Client: The target is 2-hydroxychromene-2-carboxylate isomerase from Myxococcia.

Target sequence: MDSATFDFFYDLSSPYSYLASTQLRGISERTGARPRLYPITLGGLRKATGHQIPPPQQLSYMAQDTARWAQKYGVPMQIPKAFPVSTILPLRTVVAAARNGGGERAMQALFRAYWGEGEDISDPALVERVLRDASLDGKRLVAMAAEQDVKDELRKNTDLALARGVFGVPTIFVGERSFWGNDRLEFVESALRQAPLAK

Starting nanobody, numbered sequentially along the chain: QLQLVESGGGLVQPGGSLRLSCEASGSFSSINISAWYRQAPGKQRELVAWITLGGSTEYADSVKGRFTISRDNAKNTVYLQMNSLRPEDTAIYYCAALLVEDNRASFHWGKGTPVTVSS

Modelled complex:
Amino acid sequence: MDSATFDFFYDLSSPYSYLASTQLRGISERTGARPRLYPITLGGLRKATGHQIPPPQQLSYMAQDTARWAQKYGVPMQIPKAFPVSTILPLRTVVAAARNGGGERAMQALFRAYWGEGEDISDPALVERVLRDASLDGKRLVAMAAEQDVKDELRKNTDLALARGVFGVPTIFVGERSFWGNDRLEFVESALRQAPLAK
Amino acid sequence: QLQLVESGGGLVQPGGSLRLSCEASGSFSSINISAWYRQAPGKQRELVAWITLGGSTEYADSVKGRFTISRDNAKNTVYLQMNSLRPEDTAIYYCAALLVEDNRASFHWGKGTPVTVSS
């Protein structure tokens, strides 16, 4: 019953979402809280908010900054050679996997493939293999990514993010308090230790 | 080292068209993102359009439907087709590129090409 939760909004295209995702288990172990995972499309957020893609010089800085965070966390980090790729297909496979409790496993595997190993997660054959290696039915999940209800669910997650004021990822909510960015996880953990459970 | 050279700017009347080109030269394997920026007098440089290695495109709201970015990989050249030009499009247009090589991302600017839209 005492199952505090926090909401994690992300896109696989975000290297900071990857970095934050590598820390969620530790936060859960230290606080007892469980993450609720919301895959969304960053492109959908930008279209709805009018925010621009960061300028190339900011992207160059982000490559250095994410490498520093990856070293601090002790996790693998690579800039994919095919960067940037569409993450629509793999995000839909995560939505599909979540229907049978596989959403976190799918997210973690695809994040590691893209940002850890530098693989092209826009490739359906690669997504199928990554999911299969994570003990998921990769062939079925890739097929389900084409189904309208899966497409609609990803869109609905993105609409939910917008309705809650999300403008970038990763964004974490503890109750109604929002924290944007991998560099806010310390405050997320503090909030989980101090706040009573949301009902 | 990567060099970016823009061409195709000039003076054009409102409603007219121009095609900007940006040729990349030097030592590089591939360009992951090619972009066009512009800077009007007294304003900050702003993104106009970009195209990824995989062909995905993005446009500023102010140019959607009028401008088209494209890429010819064989020529290492990126184009900006600008139609239905308005006086508000007057700016120096800059080519930009993001490269990912040896697990590093590097950002490069061209020198710019002026575009003036005036009657």

Consultant: Every structure and effect on binding here is a computational prediction, not a measurement.

Client: How do I33V, G54R and N103G alter the interaction? The binder's Ile33, in CDR1, touches target Pro84, and Gly54, in CDR2, has no steady partner. Asn103, in CDR3, meets target Gln78 and hydrogen-bonds to Ile79's backbone.

Consultant: The predicted interaction is essentially unaltered, so the starting design remains our template. Val33 keeps the Pro84 contact, Gly103 bonds backbone to backbone with Ile79, and Arg54 forms a salt bridge with target Asp120 and a hydrogen bond to Ser122. Binder Ala105 loses its bond to target Ser60, perhaps offsetting those additions.

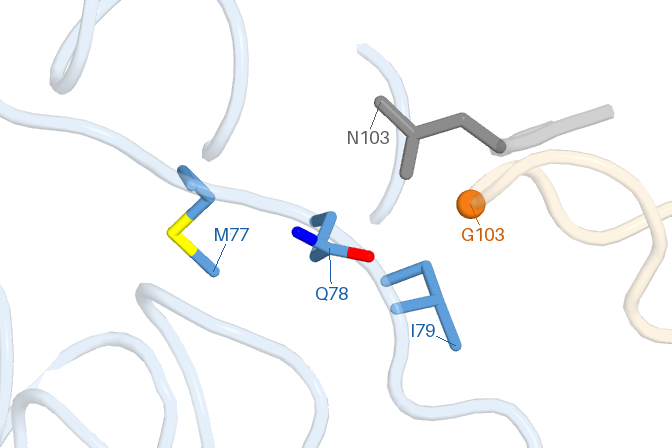
N103G beside target Met77, Gln78 and Ile79, with the old side chain gray, the new residue orange and the target's residues blue. Here and below, any dashes link polar atoms that lie close in one sampled model; the discussion ignores those that don't recur across predictions.

Client: Would swapping the template for the F28R, I33V, N103G mutant improve our hit? The binder's Phe28, in CDR1, has no lasting target contact.

Consultant: Yes, a predicted improvement, and it becomes the template. Val33 now rests against target Pro56, and Gly103 again pairs with Ile79's backbone, which glycine's flexibility may ease. Arg28 finds no partner, so contacts don't fully explain the difference from the previous mutant.

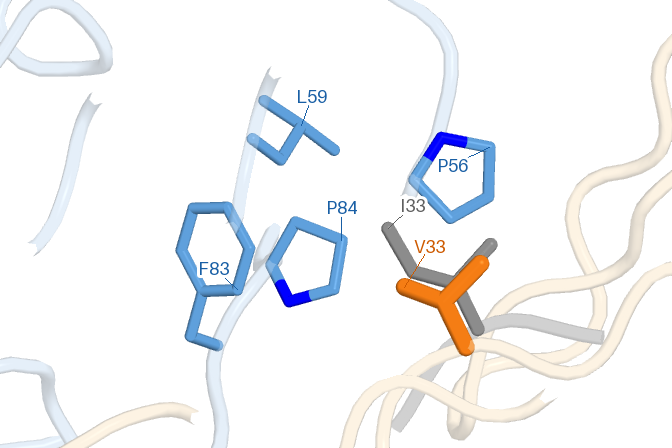
I33V among target Pro56, Leu59, Phe83 and Pro84.

Client: Would V33I, T52L and E58D make modelled binding weaker or stronger? Val33 touches target Pro56; in CDR2, Thr52 touches target Pro84, while Glu58 grazes target Gln52 and Ile53.

Consultant: Weaker, by prediction. Ile33 retains Pro56, Leu52 adds Ile53, and Asp58 meets Gln52 and bonds to Ile53's backbone. These added contacts don't explain the decline, and the template stays.

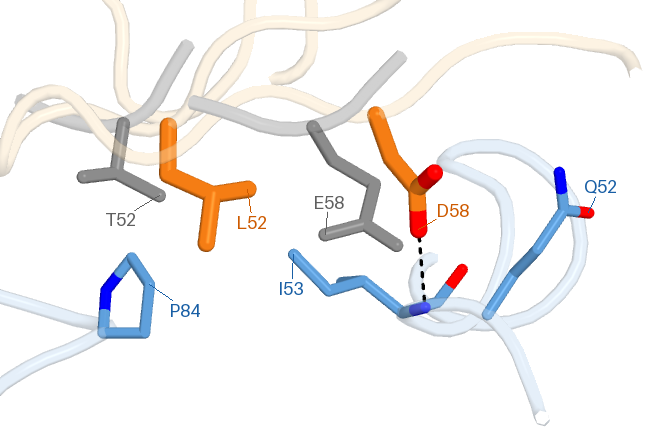
E58D and T52L with target Gln52, Ile53 and Pro84.

Client: Is I31M, G54R, L99E a predicted gain-of-affinity combination? The old residues, one in each CDR, all lack steady target contacts.

Consultant: Yes, computed affinity improves, and all three carry forward. Only Arg54 reaches the target, lying against Val85 without its earlier salt bridge. Binder Val33 gains target Leu59 and Thr52 gains target Ile53, although framework Leu47 leaves Pro56. Better nonpolar packing may be responsible, but no single mutation can take the credit.

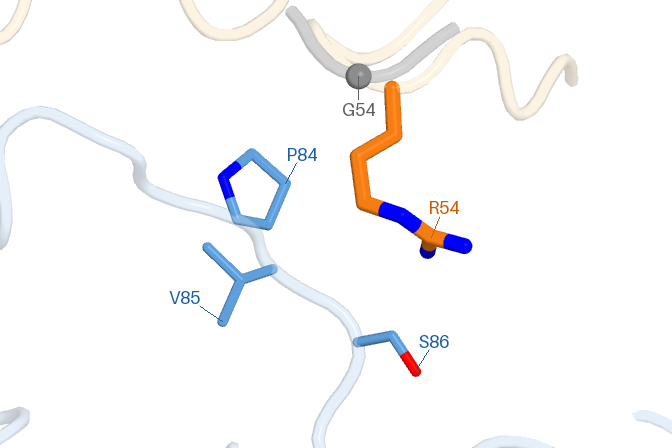
G54R near target Pro84, Val85 and Ser86.

Client: What do V33L, T52V and G103T do to the interaction? Val33 contacts target Pro56 and Leu59, Thr52 contacts target Ile53 and Pro84, and Gly103 bonds to target Ile79.

Consultant: The modelled interaction is greatly diminished. Leu33 keeps only Pro56, Val52 keeps only Pro84, and Thr103 trades the backbone bond for contact with target Gln78. Binder Trp50 also loses its hold on target Pro55 and Pro56 and its bond to Ile53. Added bulk may keep the loops from seating.

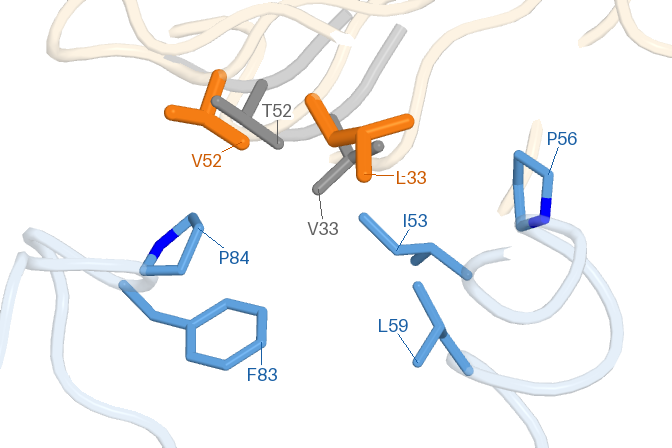
V33L and T52V amid target Ile53, Pro56, Leu59 and Pro84.

Client: Would adopting N32M, W50L and F107H improve our hit? Asn32, in CDR1, bonds to the backbone of target Lys81 and Phe83. Trp50, in CDR2, covers target Gln52, Ile53, Pro55 and Pro56 and bonds to Ile53. Phe107, in CDR3, lies against target Pro56 and Gln57.

Consultant: No, a large predicted setback. Met32 touches the same partners without hydrogen bonds, and Leu50 reaches only Ile53. His107 adds a bond to target Ser60, but losing the backbone bonds and tryptophan's broad face against the prolines probably outweighs it.

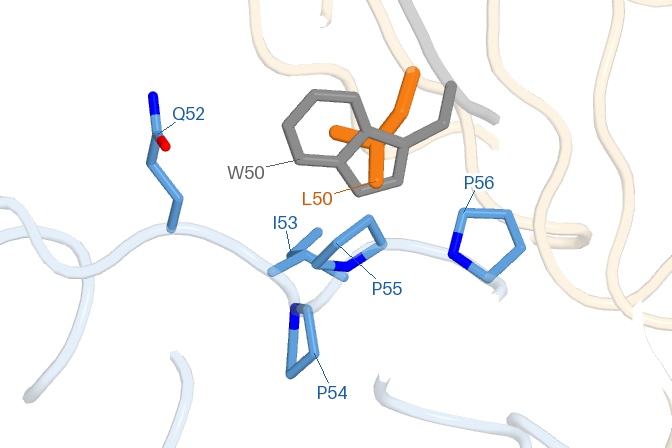
W50L along the target stretch from Gln52 to Pro56.

Client: Is the L53R, R54Y, L98Y mutant predicted to bind weaker or stronger? Binder Leu53, in CDR2, skims target residues Ala82 to Pro84, and Arg54 touches target Val85. Leu98, in CDR3, nestles against target Pro56, Leu59, Ser60 and Phe83.

Consultant: It is expected to be weaker. Arg53 bonds to target Lys81's backbone and contacts Ala82 and Pro84, Tyr54 covers Pro84 and Val85, and Tyr98 keeps leucine's partners. A larger, more polar ring may suit that last patch poorly, though the contacts show no clear cause.

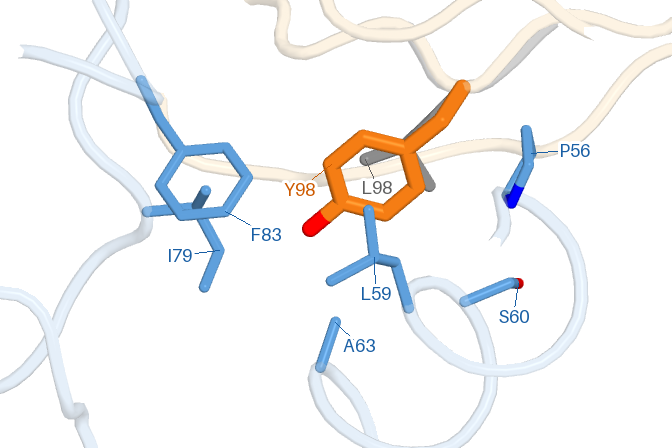
L98Y facing target Pro56, Leu59, Ser60 and Phe83.

Client: Do S30L, N32L and S106D raise computed affinity? Besides Asn32 with its backbone bonds, they replace Ser30 in CDR1 and Ser106 in CDR3, which brush target Lys81 and Ser60 respectively.

Consultant: No, they reduce predicted affinity. Leu30 and Asp106 have no steady partners, and Leu32 just leans on target Phe83. Contacts elsewhere come and go, but a likely cost is that leucine's side chain cannot hydrogen-bond to the target loop.

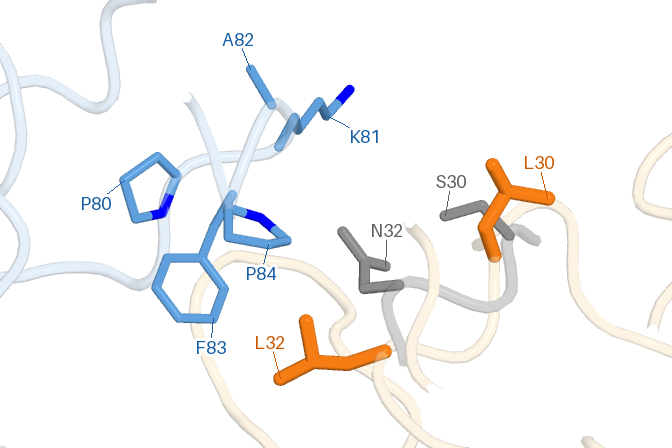
N32L and S30L beside the target loop from Pro80 to Pro84.

Client: How do V100I and G103T change the interaction? Both old CDR3 residues engage target Ile79, and Val100's backbone also bonds to target Lys81.

Consultant: It is sharply diminished in the prediction. Ile100 adds target Phe83 and Thr103 meets target Gln78, but both positions lose their backbone bonds. The larger side chains may hold CDR3 away from the target's main chain.

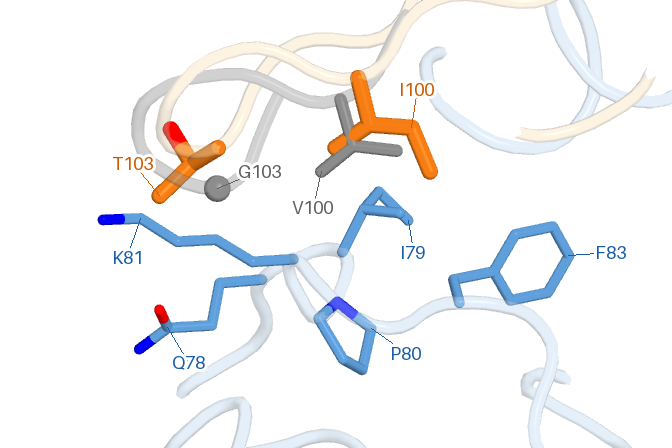
V100I and G103T with target Gln78, Ile79, Lys81 and Phe83.

Client: Would switching to V33A, S56V and F107R improve our hit? Val33 touches target Pro56 and Leu59, Phe107 touches target Pro56 and Gln57, and binder Ser56, in CDR2, just reaches target Ile53.

Consultant: No, a severe computed setback. The mutant cannot be placed reliably on the target, so its contacts are unknown. Shrinking one nonpolar neighbor of Pro56 and charging another could be the cause.

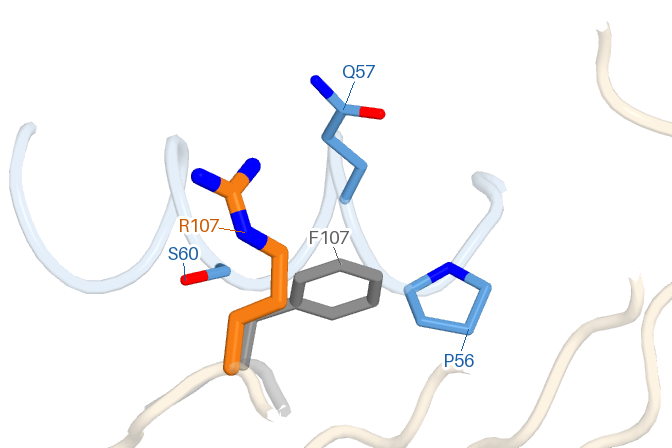
F107R with target Pro56, Gln57 and Ser60.

Client: Is predicted binding weaker or stronger with S34G, G103N and A105M? Binder Ser34, in CDR1, has no stable contact, Gly103 has its backbone bond, and Ala105 lightly touches target Ala63 and Ile79.

Consultant: Weaker, as modelled. Gly34 makes no contact, Asn103 regains its original partners, and Met105 reaches target Ile79 and Phe83. The pose shifts, taking binder Val33 from target Pro56 and Leu59 to Pro84. The extra CDR3 bulk may tip the binder off that helix.

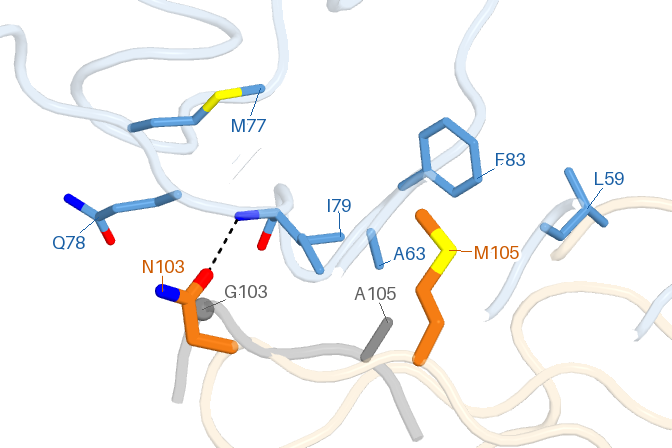
A105M and G103N near target Ala63, Gln78, Ile79 and Phe83.

Client: Are R54N and L98I expected to be a gain-of-affinity pair? Arg54 still touches target Val85, and Leu98 target Pro56, Leu59, Ser60 and Phe83.

Consultant: Yes, predicted affinity improves, and this becomes the template. Asn54 touches target Pro84, while Ile98 gives up Phe83 but keeps the helix. Framework Tyr37 and Leu47 gain target Gln57 and Pro56 respectively, and Trp50 leaves target Ile53 and bonds to Pro54's backbone. The binder may settle better around the prolines, through either mutation or both.

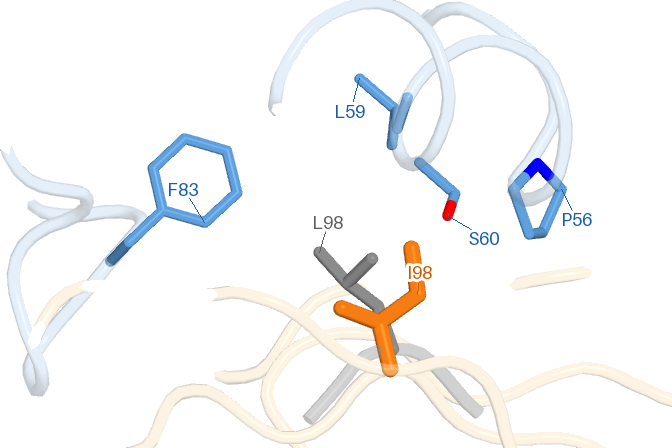
L98I with target Pro56, Leu59, Ser60 and Phe83.

Client: How do T52V, N54L and G103A affect the interaction? Binder Thr52 and Asn54 both touch target Pro84, and Gly103 bonds to target Ile79.

Consultant: The computed interaction is much diminished. Val52 adds target Ile53 and Leu54 spreads to target Val85 and Ser86, but Ala103 meets target Gln78 and loses the backbone bond. Even a methyl group may be too much there, though losing Thr52's hydroxyl could also matter.

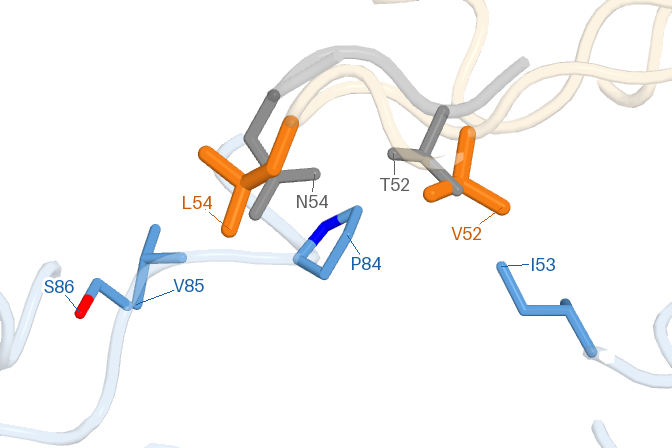
N54L and T52V beside target Ile53, Pro84, Val85 and Ser86.

Client: Would trading the template for the N32Y, V100Q mutant improve our hit? Asn32 still bonds to target Lys81 and Phe83, and Val100 lies against target Ile79 and Lys81.

Consultant: No, a major setback is predicted. Tyr32 rests along target Ile79, Pro80 and Lys81 without asparagine's hydrogen bonds. Gln100 bonds to Ile79's backbone, but Gly103 no longer does, and binder Tyr59 loses its bond to target Gln52. The new contacts seem a poor exchange for that network.

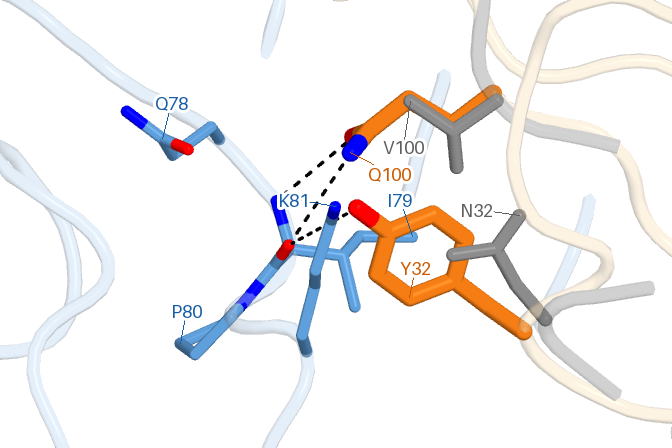
N32Y and V100Q by target Gln78 to Lys81, with the old binder overlaid on the new pose.

Client: Is the V33M, E58Q, G103N mutant expected to bind weaker or stronger? Val33 touches target Pro56, and Gly103 bonds to target Ile79. Glu58 contacts target Gln52 and Ile53, bonding to the latter's backbone.

Consultant: Much weaker, by prediction. Asn103 meets target Gln78 and bonds to Ile79's backbone, but Met33 leaves Pro56 and only grazes Ile53, while Gln58 disengages. Framework contacts with target Pro55 and Gln57 also go, suggesting a looser fit around the prolines.

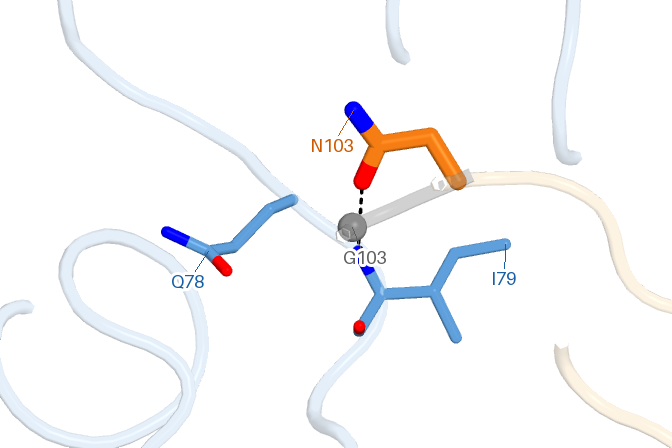
G103N next to target Gln78 and Ile79.

Client: Which design is best overall?

Consultant: The template carrying F28R, I31M, I33V, G54N, L98I, L99E and N103G relative to the start. It is predicted to bind far better than the starting design, with a confidently modelled interface.

Final sequence: QLQLVESGGGLVQPGGSLRLSCEASGSRSSMNVSAWYRQAPGKQRELVAWITLNGSTEYADSVKGRFTISRDNAKNTVYLQMNSLRPEDTAIYYCAAIEVEDGRASFHWGKGTPVTVSS

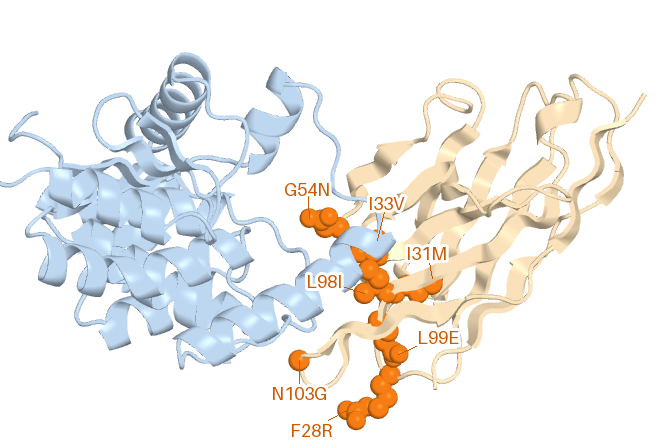
The final complex, with the target pale blue, the binder pale orange and side chains that differ from the start as orange spheres.

Client: What does this target want from a binder?

Consultant: The predictions favor nonpolar cover for target Pro55, Pro56 and the adjoining helix: compact Val33 and Ile98, aromatic Trp50 and Phe107, and framework Tyr37 and Leu47. Nearby, binder Glu58 and Tyr59 hold target Gln52 and Ile53.

Along the target loop from Ile79 to Pro84, they favor hydrogen bonds to the backbone, from binder Asn32's amide and Gly103's main chain. Val100 packs alongside, and small polar residues, Thr52 and Asn54, meet Pro84.

They disfavor replacing Asn32, Trp50 or Phe107, enlarging Val33 or Val100, making position 52 purely hydrophobic, or giving position 103 a side chain. Because the mutations came in groups, these preferences are inferences, but extra contacts alone repeatedly fail to improve predicted binding.